Swaps in a nanobody against a STAS domain-containing protein

The target was a STAS domain-containing protein from Acidobacteriota: MLTIGKRFEEAGAVTLSLAGKFSGGCIGELRRAIDAARRKHQQVVIDLGEVTLIDRPCLQFLADQIRRDIKLVNCPEYIQPWICRESSG

The starting nanobody, numbered sequentially along its chain, was: QVKLEESGGGLVQAGGSLRLSCAASGSISGINEVGWFRQAPGKEREFVADIEISTGRAYYADSVKGRFTIYRDNYKNTVYLQMNSLKPEDTAVYYCNAWDDEEVEEYWGQGTQVTVSS

Predicted starting complex, target first:
């Protein structure tokens, strides 16, 4: 199960802290949170530090968001090669 | 369900002031952000201001900084937008928006018209 926390940052940024299992069924919730923040002109940062599992559809979703100016922080080592490969568009 | 009701809109001359209210009701325990958007005829809906309920921290679009103030009532489920030094370009329908952190859901009011005449 994925938990999404939200924290306001300085300079109009917002951090979405993901915790737990990020599988394809959770993309909808994360998309809603991202879309709401973007409507408020908030720079979105996604914190992956507490993610315990991520499947390929979710990796692809994150790669798509990076192309749309979303920043990722605290990526687990097992994700980093995937993120570089997925974001090479 | 969460219901948002806006009020306080109307017609005002340039340089004047209005205060909008957004009253929230229903299952509101998870609501931690309330804000305002506006939409002028023929334009896209644009962000105006937002307040984090738990802290009172406010955030504004650049176009309204220094003129508008968003704040909450300590005793009611109501958020206010004080609009000062109004300009004709502030003319729009103003919509209240709420975000529920627990349900990861967004809610909208039906809007209130603000018209600023020259």
């Amino acid at each position: 199960m994925l938990t999404i926390g939200k924290r306001f940052e300085e300079a109009g940024a917002v951090t979405l802290s993901l915790a737990g299992k990020f599988s394809g069924g959770c993309i909808g919730e994360l998309r809603r949170a991202i879309d709401a923040a973007r409507r408020k002109h908030q720079q979105v940062v996604i914190d992956l530090g507490e993610v315990t599992l991520i499947d390929r559809p979710c990796l692809q979703f994150l790669a798509d968001q990076i192309r749309r100016d979303i920043k990722l922080v605290n990526c687990p080592e097992y994700i980093q090669p995937w993120i570089c490969r997925e974001s090479s568009g | 369900q969460v219901k948002l009701e806006e009020s306080g809109g109307g017609l005002v001359q340039a340089g004047g002031s209005l205060r909008l209210s957004c009253a929230a009701s229903g299952s509101i325990s998870g609501i931690n952000e309330v804000g305002w958007f506006r939409q002028a005829p023929g334009k896209e809906r644009e962000f105006v201001a937002d307040i984090e309920i738990s802290t009172g921290r406010a955030y504004y679009a650049d176009s309204v900084k220094g003129r508008f103030t968003i704040y909450r009532d300590n005793y009611k489920n109501t958020v206010y937008l004080q609009m000062n030094s109004l300009k004709p370009e502030d003319t729009a329908v103003y919509y209240c928006n709420a975000w529920d952190d627990e349900e990861v859901e967004e809610y909208w009011g039906q809007g209130t018209q603000v018209t600023v005449s020259s």

Every structure described here, and every gain or loss, was computed rather than measured.

The first variant was R57Y+D101W+V104T. The binder's Arg57, in CDR2, grazed target Phe8, Glu9 and Glu10. In CDR3, Asp101 brushed target Lys6, while Val104 rested on target Glu29 and hydrogen-bonded through its backbone to target Arg32. Together the swaps were expected to hurt badly. No reliable binding arrangement emerged, so the contacts could not tell us why.

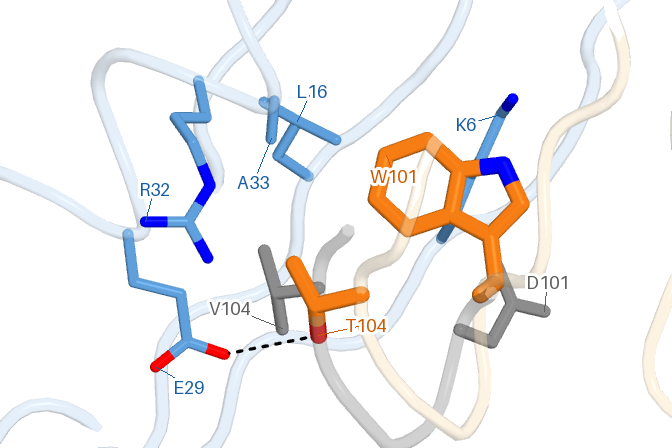
V104T and D101W are shown near target Lys6, Glu29 and Arg32, with old side chains gray, new ones orange and target residues blue. Only one of the repeated predictions is pictured each time, with dashes for its possible hydrogen bonds; some don't hold up in repeat predictions, and the text doesn't count them.

Again from the starting design came E52D+Y59D+E103D. In CDR2, Glu52 lay against target Phe8 and Tyr59 hydrogen-bonded to the backbone of target His41; in CDR3, Glu103 just reached target Arg32. This set was also expected to hurt greatly, and the nanobody could not be placed with confidence. Aspartate's short reach may have mattered, but no single swap could be blamed.

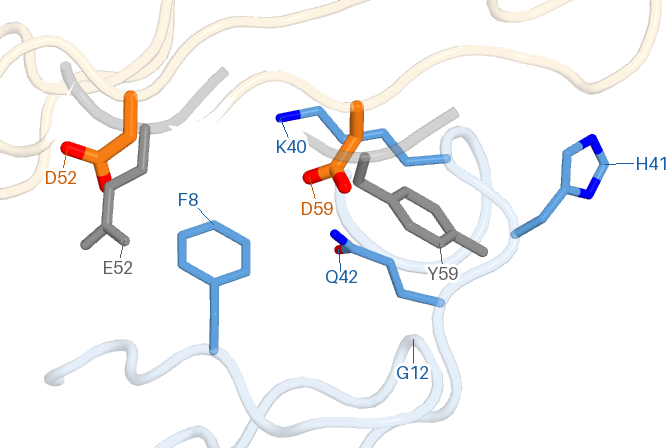
Y59D and E52D appear beside target Phe8, Lys40 and His41.

Next, E52V alone replaced the binder glutamate lying against target Phe8. The swap was expected to help, and this variant became the incumbent, the design to beat. Val52 kept the Phe8 contact, and the binder's framework Phe47 gained one with target His41. An aromatic ring probably makes a better neighbour for a small hydrophobic side chain than for a charged one that prefers water.

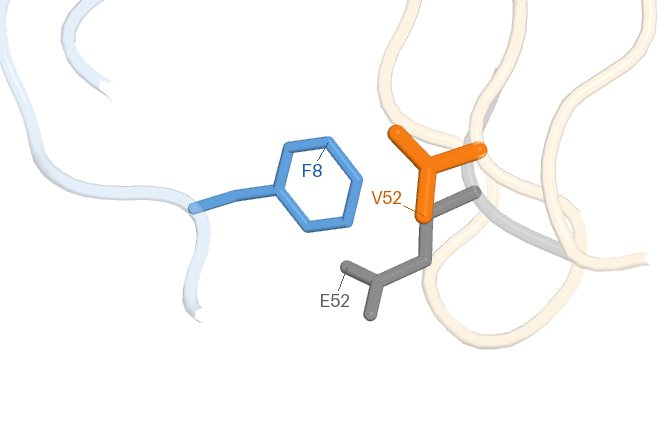
E52V is shown against target Phe8.

With Val52 carried forward, E106W put tryptophan in place of a CDR3 glutamate that formed a salt bridge with target Arg39. It was expected to hurt severely, leaving no credible model of the complex. The likely cause was the lost charge pairing, which a bulky neutral ring could not supply.

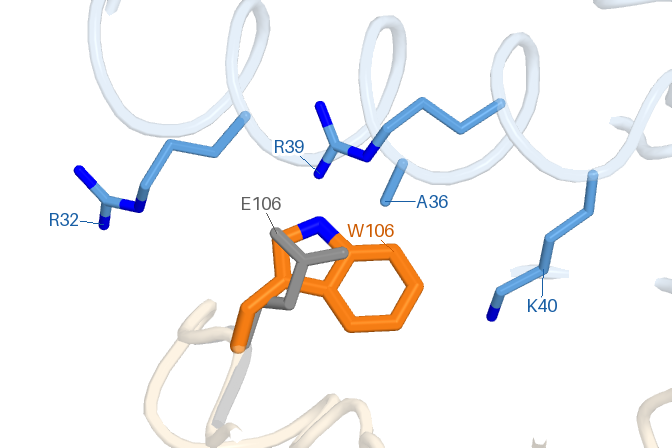
E106W is overlaid on the earlier design's pose, near target Arg32, Ala36, Arg39 and Lys40.

N97D+D101H+V104A lay entirely within CDR3. Binder Asn97 had skimmed target Lys40, Asp101 had skimmed target Ile4 and Lys6, and Val104 had met target Glu29 and Arg32. The combination was expected to do considerable harm, and its position on the target was unresolved. Alanine may have offered Glu29 too little surface, although that swap was not tested alone.

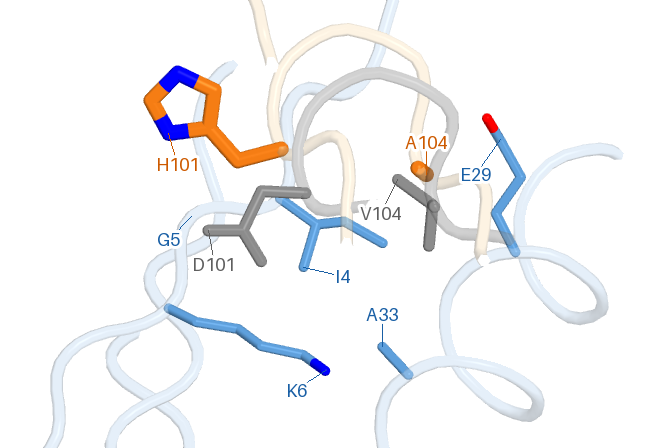
V104A and D101H are drawn with target Ile4, Lys6 and Glu29.

Now consider E106D, which kept the binder's negative charge opposite target Arg39 and shortened the salt-bridging side chain by one carbon. It was expected to hurt badly, and no dependable pose remained. Taken with the tryptophan result, this suggested that the position needed both charge and reach. A swap that looks conservative on paper can still pull a carboxylate out of range.

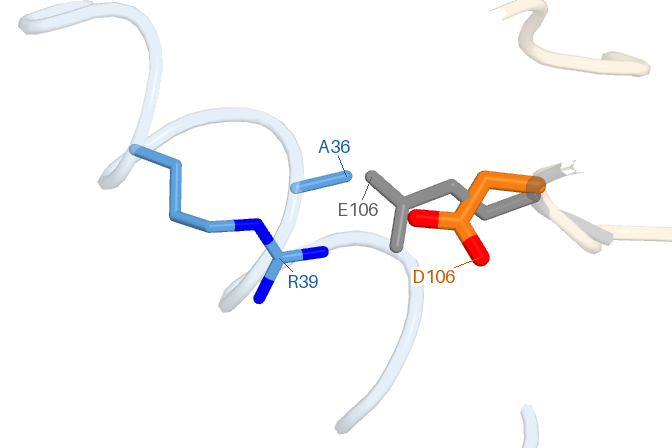
E106D is laid onto the earlier design's pose beside target Ala36 and Arg39.

In N32D+D101N+V104Y, a CDR1 swap joined two in CDR3. Binder Asn32 had only grazed target Phe8, Asp101 had brushed target Ile4 and Lys6, and Val104 had contacted target Glu29 and Arg32. These swaps were expected to help, and all three entered the incumbent.

Binder Asp32 now formed a salt bridge with target Lys6. Binder Asn101 leaned on that same lysine and hydrogen-bonded to the backbone of target Ile4. Binder Tyr104 kept valine's contacts while also lying against Ile4 and hydrogen-bonding to its backbone. The gain plausibly came from a fuller grip on this target strand, though the variant did not separate each swap's share.

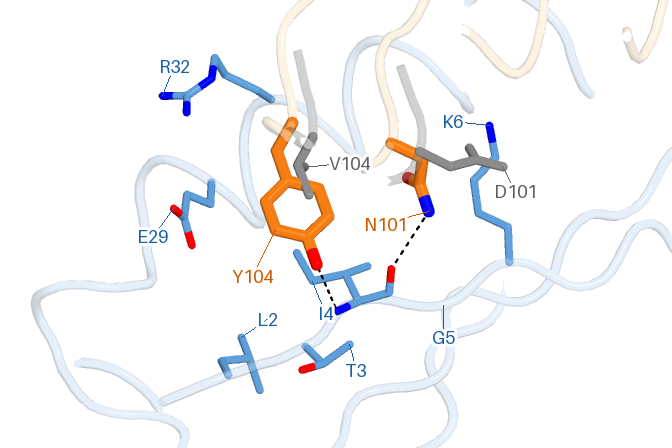
V104Y and D101N are shown among target Ile4, Lys6, Glu29 and Arg32.

On that new incumbent, D32E+E33T+Y104G changed binder Asp32, paired with target Lys6, and Tyr104, which spanned target Ile4 and Glu29. It also changed CDR1's Glu33, which had salt bridges to target Lys6 and Lys40, touched target Phe8 and hydrogen-bonded to target His41. The set was expected to hurt greatly, with no trustworthy complex to inspect. Losing both a well-connected charge and the tyrosine ring was a plausible cause.

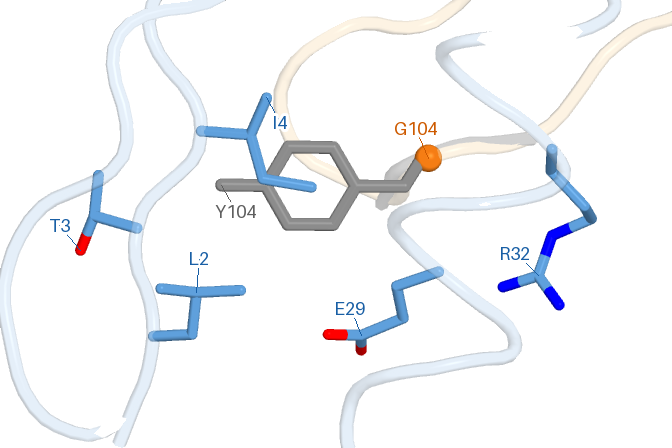
Y104G is superimposed on the earlier design's pose near target Ile4, Glu29 and Arg32.

D32Y+E33N+Y104F addressed the same binder positions: the acids facing target Lys6 and Lys40, and the tyrosine bonded to target Ile4. Heavy damage was expected here too, and the binding geometry was uncertain. Phenylalanine kept the ring without its hydroxyl, but neutralizing both CDR1 acids could equally have accounted for the result.

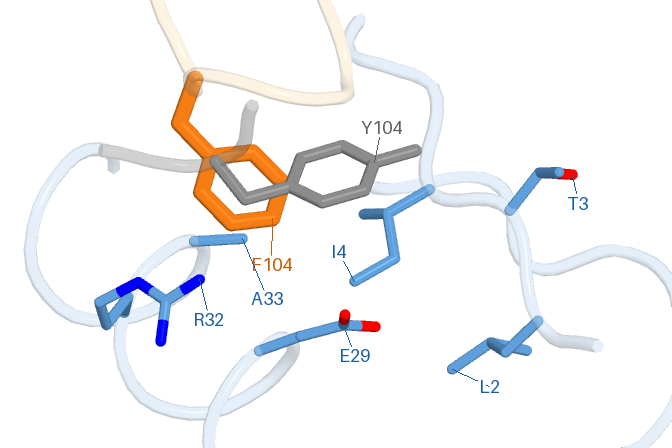
Y104F appears with target Ile4, Glu29 and Arg32.

Then came W99Y+E105W+E106D, in CDR3. Binder Trp99 had spread across target Lys6, Arg32, Ala33 and Ala36, while Glu105 and Glu106 paired with target Arg32 and Arg39 respectively. The swaps were expected to hurt severely, and no convincing placement was found. Because E106D had already been damaging alone, we learned little about the other two.

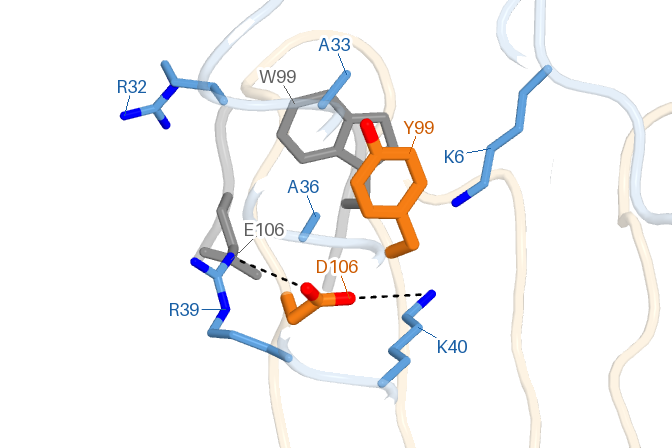
W99Y and E106D are shown with target Lys6, Arg32, Ala36 and Arg39.

R57N+Y59W+E106Q followed. By this point binder Arg57 had a salt bridge to target Glu10, Tyr59 rested on target His41, and Glu106 still paired with target Arg39. This variant was expected to hurt binding a great deal, and it gave no reliable pose. Glutamine has glutamate's length without its charge, so the result fitted the earlier reading of position 106, though the CDR2 swaps may have contributed.

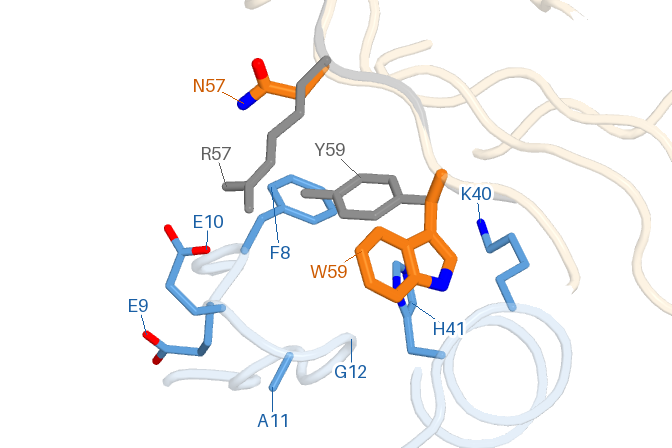
Y59W and R57N are laid onto the earlier design's pose by target Glu9, Glu10, Gly12 and His41.

What about Y104N alone? The binder's tyrosine had lain against target Ile4 and Glu29, hydrogen-bonded to the Ile4 backbone, and used its own backbone to bond to target Arg32. The swap was expected to hurt, so tyrosine stayed. Asn104 kept the Glu29 and Arg32 contacts and added a hydrogen bond to Glu29, while binder Glu33 gained one to target Gln42. But position 104 no longer reached Ile4, and the new bonds apparently did not make up for that.

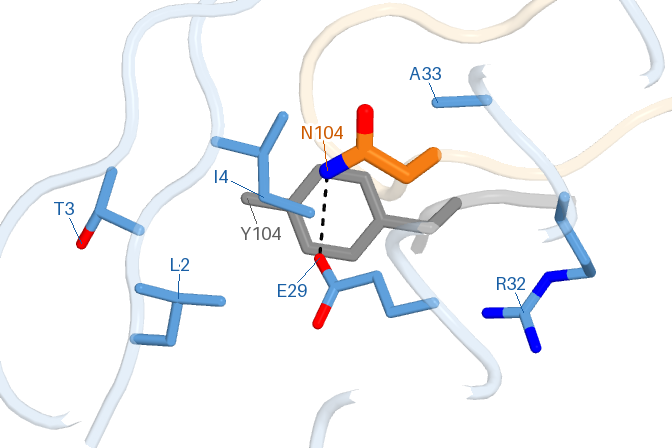
Y104N is drawn beside target Ile4, Glu29 and Arg32.

R57T+N97R+E105R replaced binder Arg57, paired with target Glu10, Asn97, at the fringe of target Lys40, and Glu105, paired with target Arg32. The changes were expected to hurt badly, and the nanobody had no well-defined position. Repulsion was a reasonable guess, since the new arginines would have faced an already positive stretch of the target.

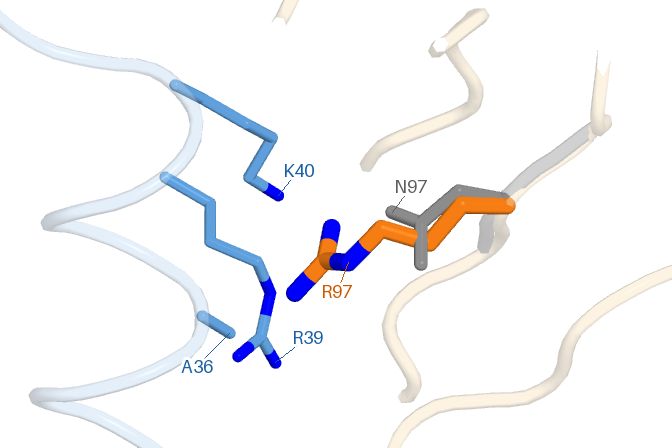
N97R is overlaid on the earlier design's pose near target Ala36, Arg39 and Lys40.

The next variant was I28T+D50T+E102G. Neither Ile28 in CDR1 nor Glu102 in CDR3 touched the target consistently. Asp50, in CDR2, lay against target Lys40, though without the salt bridge it had made in the starting design. The trio was expected to help, and the variant became the incumbent.

Binder Thr50 still rested on Lys40, while Thr28 and Gly102 made no lasting contact. The additions came in CDR1, where Asp32 now met target Phe8, and Glu33 pressed against target Lys40 and hydrogen-bonded to target Gln42. Removing a nearby acid may have let Glu33 settle closer, but the contacts did not reveal which swap mattered.

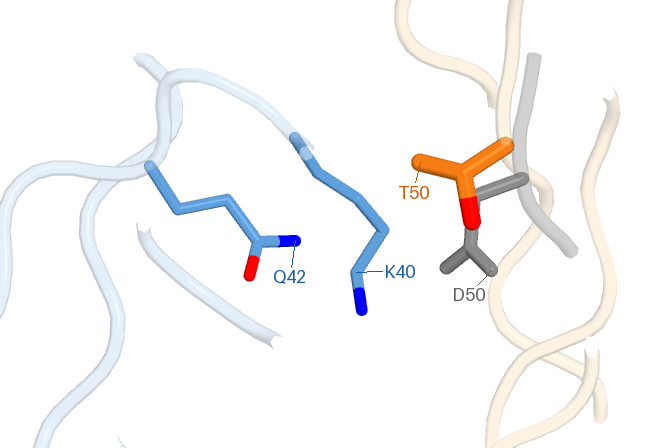
D50T is shown with target Lys40 and Gln42.

From there, E33I+Y104W+E106D altered binder Glu33, which engaged target Lys6, Phe8, Lys40 and Gln42; Tyr104, on target Ile4, Glu29 and Arg32; and Glu106, opposite target Arg39. The expected harm was large, and no firm pose emerged. E106D might have sufficed, and placing a hydrophobic isoleucine between the target's lysines probably added to the cost.

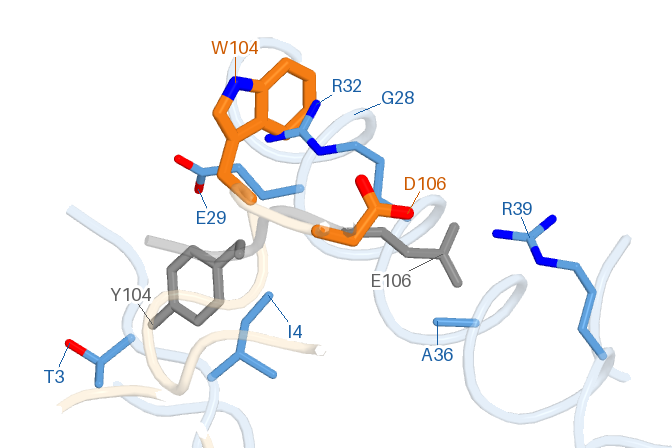
Y104W and E106D are superimposed on the earlier design's pose near target Ile4, Glu29, Arg32 and Arg39.

V52N+N101K+Y104F changed binder Val52, against target Phe8, along with Asn101 and Tyr104, both bonded to the backbone of target Ile4. It was expected to hurt greatly, and the new contacts could not be assigned. Each swap offered a possible reason: a polar group beside Phe8, a positive charge beside target Lys6, and a missing hydroxyl beside Ile4.

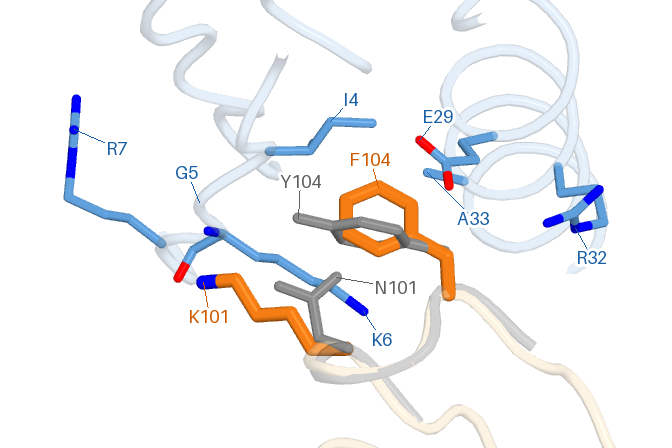
Y104F and N101K are laid onto the earlier design's pose beside target Ile4, Lys6 and Glu29.

N101D restored the original aspartate where the binder's asparagine had touched target Lys6 and hydrogen-bonded to the backbone of target Ile4. The reversal was expected to hurt, and it was not kept. Asp101 made no stable contact, and the binder also lost the contacts of Asp32 with target Phe8, Glu33 with target Gln42, and Tyr59 with target Gly12. An acid near a lysine might seem attractive, but asparagine can donate a hydrogen bond to a backbone carbonyl and aspartate cannot. That ability probably mattered more here.

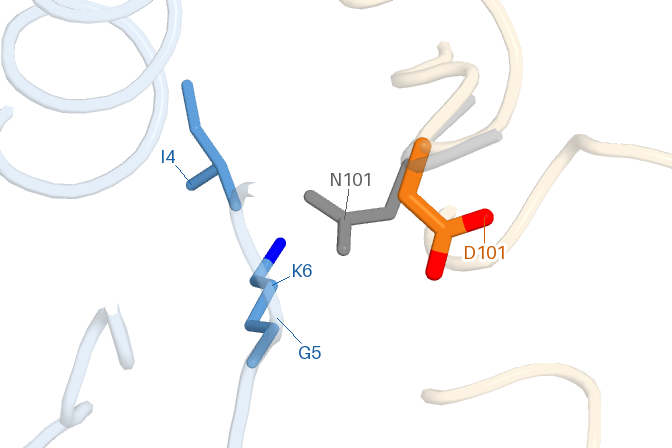
N101D appears alongside target Ile4, Gly5 and Lys6.

T50Y+W99M+E105Y replaced binder Thr50, on target Lys40; Trp99, across target Lys6, Arg32, Ala33 and Ala36; and Glu105, paired with target Arg32. These swaps were expected to hurt severely, and the incumbent stood.

Binder Tyr50 kept the Lys40 contact and added packing and a hydrogen bond to target Gln42. Binder Glu103 gained a backbone hydrogen bond to target Arg32, and Tyr104 reached target Lys6 and Ala33. However, Met99 retained only Ala36, and Tyr105 touched Arg32 without a salt bridge. Binder Asp32 and Glu33 lost their packing on target Phe8 and Lys40 respectively, and Asn101 lost its bond to target Ile4. The new contacts seemingly counted for less than those given up.

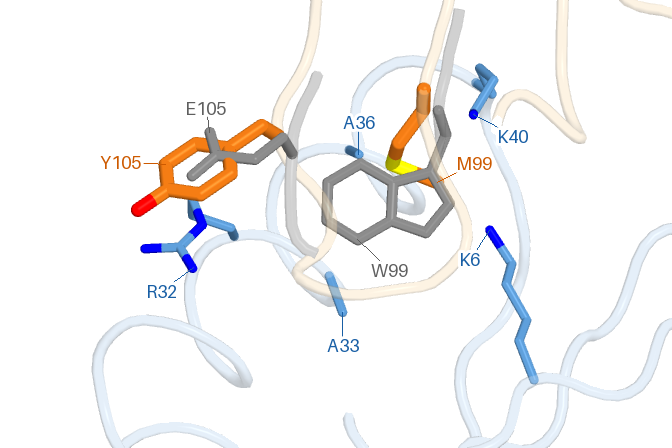
W99M and E105Y are shown with target Lys6, Arg32, Ala33 and Ala36.

The best design overall therefore carried I28T+N32D+D50T+E52V+D101N+E102G+V104Y, swaps that together were expected to help greatly relative to the start. Its predicted interface was a confident one, and its sequence was: QVKLEESGGGLVQAGGSLRLSCAASGSTSGIDEVGWFRQAPGKEREFVATIVISTGRAYYADSVKGRFTIYRDNYKNTVYLQMNSLKPEDTAVYYCNAWDNGEYEEYWGQGTQVTVSS

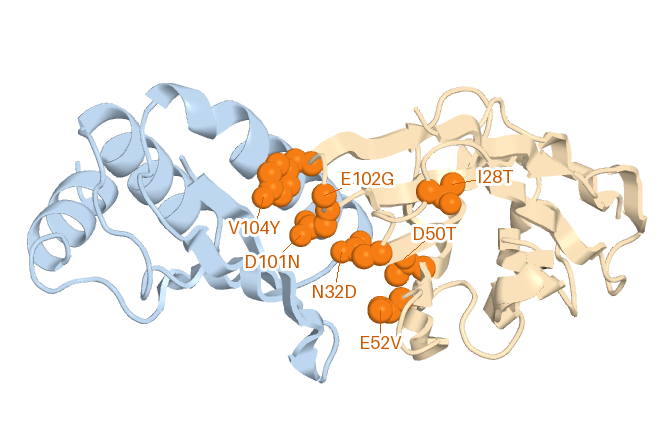
The whole final complex is shown with the target pale blue, the binder pale orange and side chains that differ from the start as orange spheres.

So what did this target want? The predictions favored binder acids placed against its positive side chains: Asp32 at target Lys6, Glu33 between target Lys6 and Lys40, Glu105 at target Arg32, and Glu106 at target Arg39. The evidence was most direct for Glu106, where even aspartate fell far short. They also favored a small hydrophobic residue at binder position 52 against target Phe8, and side chains able to hydrogen-bond to the backbone of target Ile4, namely Asn101 and Tyr104. Single swaps supported each of those choices.

Around these, the modelled binder laid Trp99 across the target helix, framework Phe37 on target Arg39 and Lys40, and Phe47 and Thr50 on that same lysine, although none of them was tested alone. The predictions argued against shortening or neutralizing Glu106, leaving an acid at binder position 52 or 101, and shrinking Tyr104. More tentatively, they argued against removing the CDR1 acids, trimming Trp99, or bringing positive charges up to the target's lysines and arginines.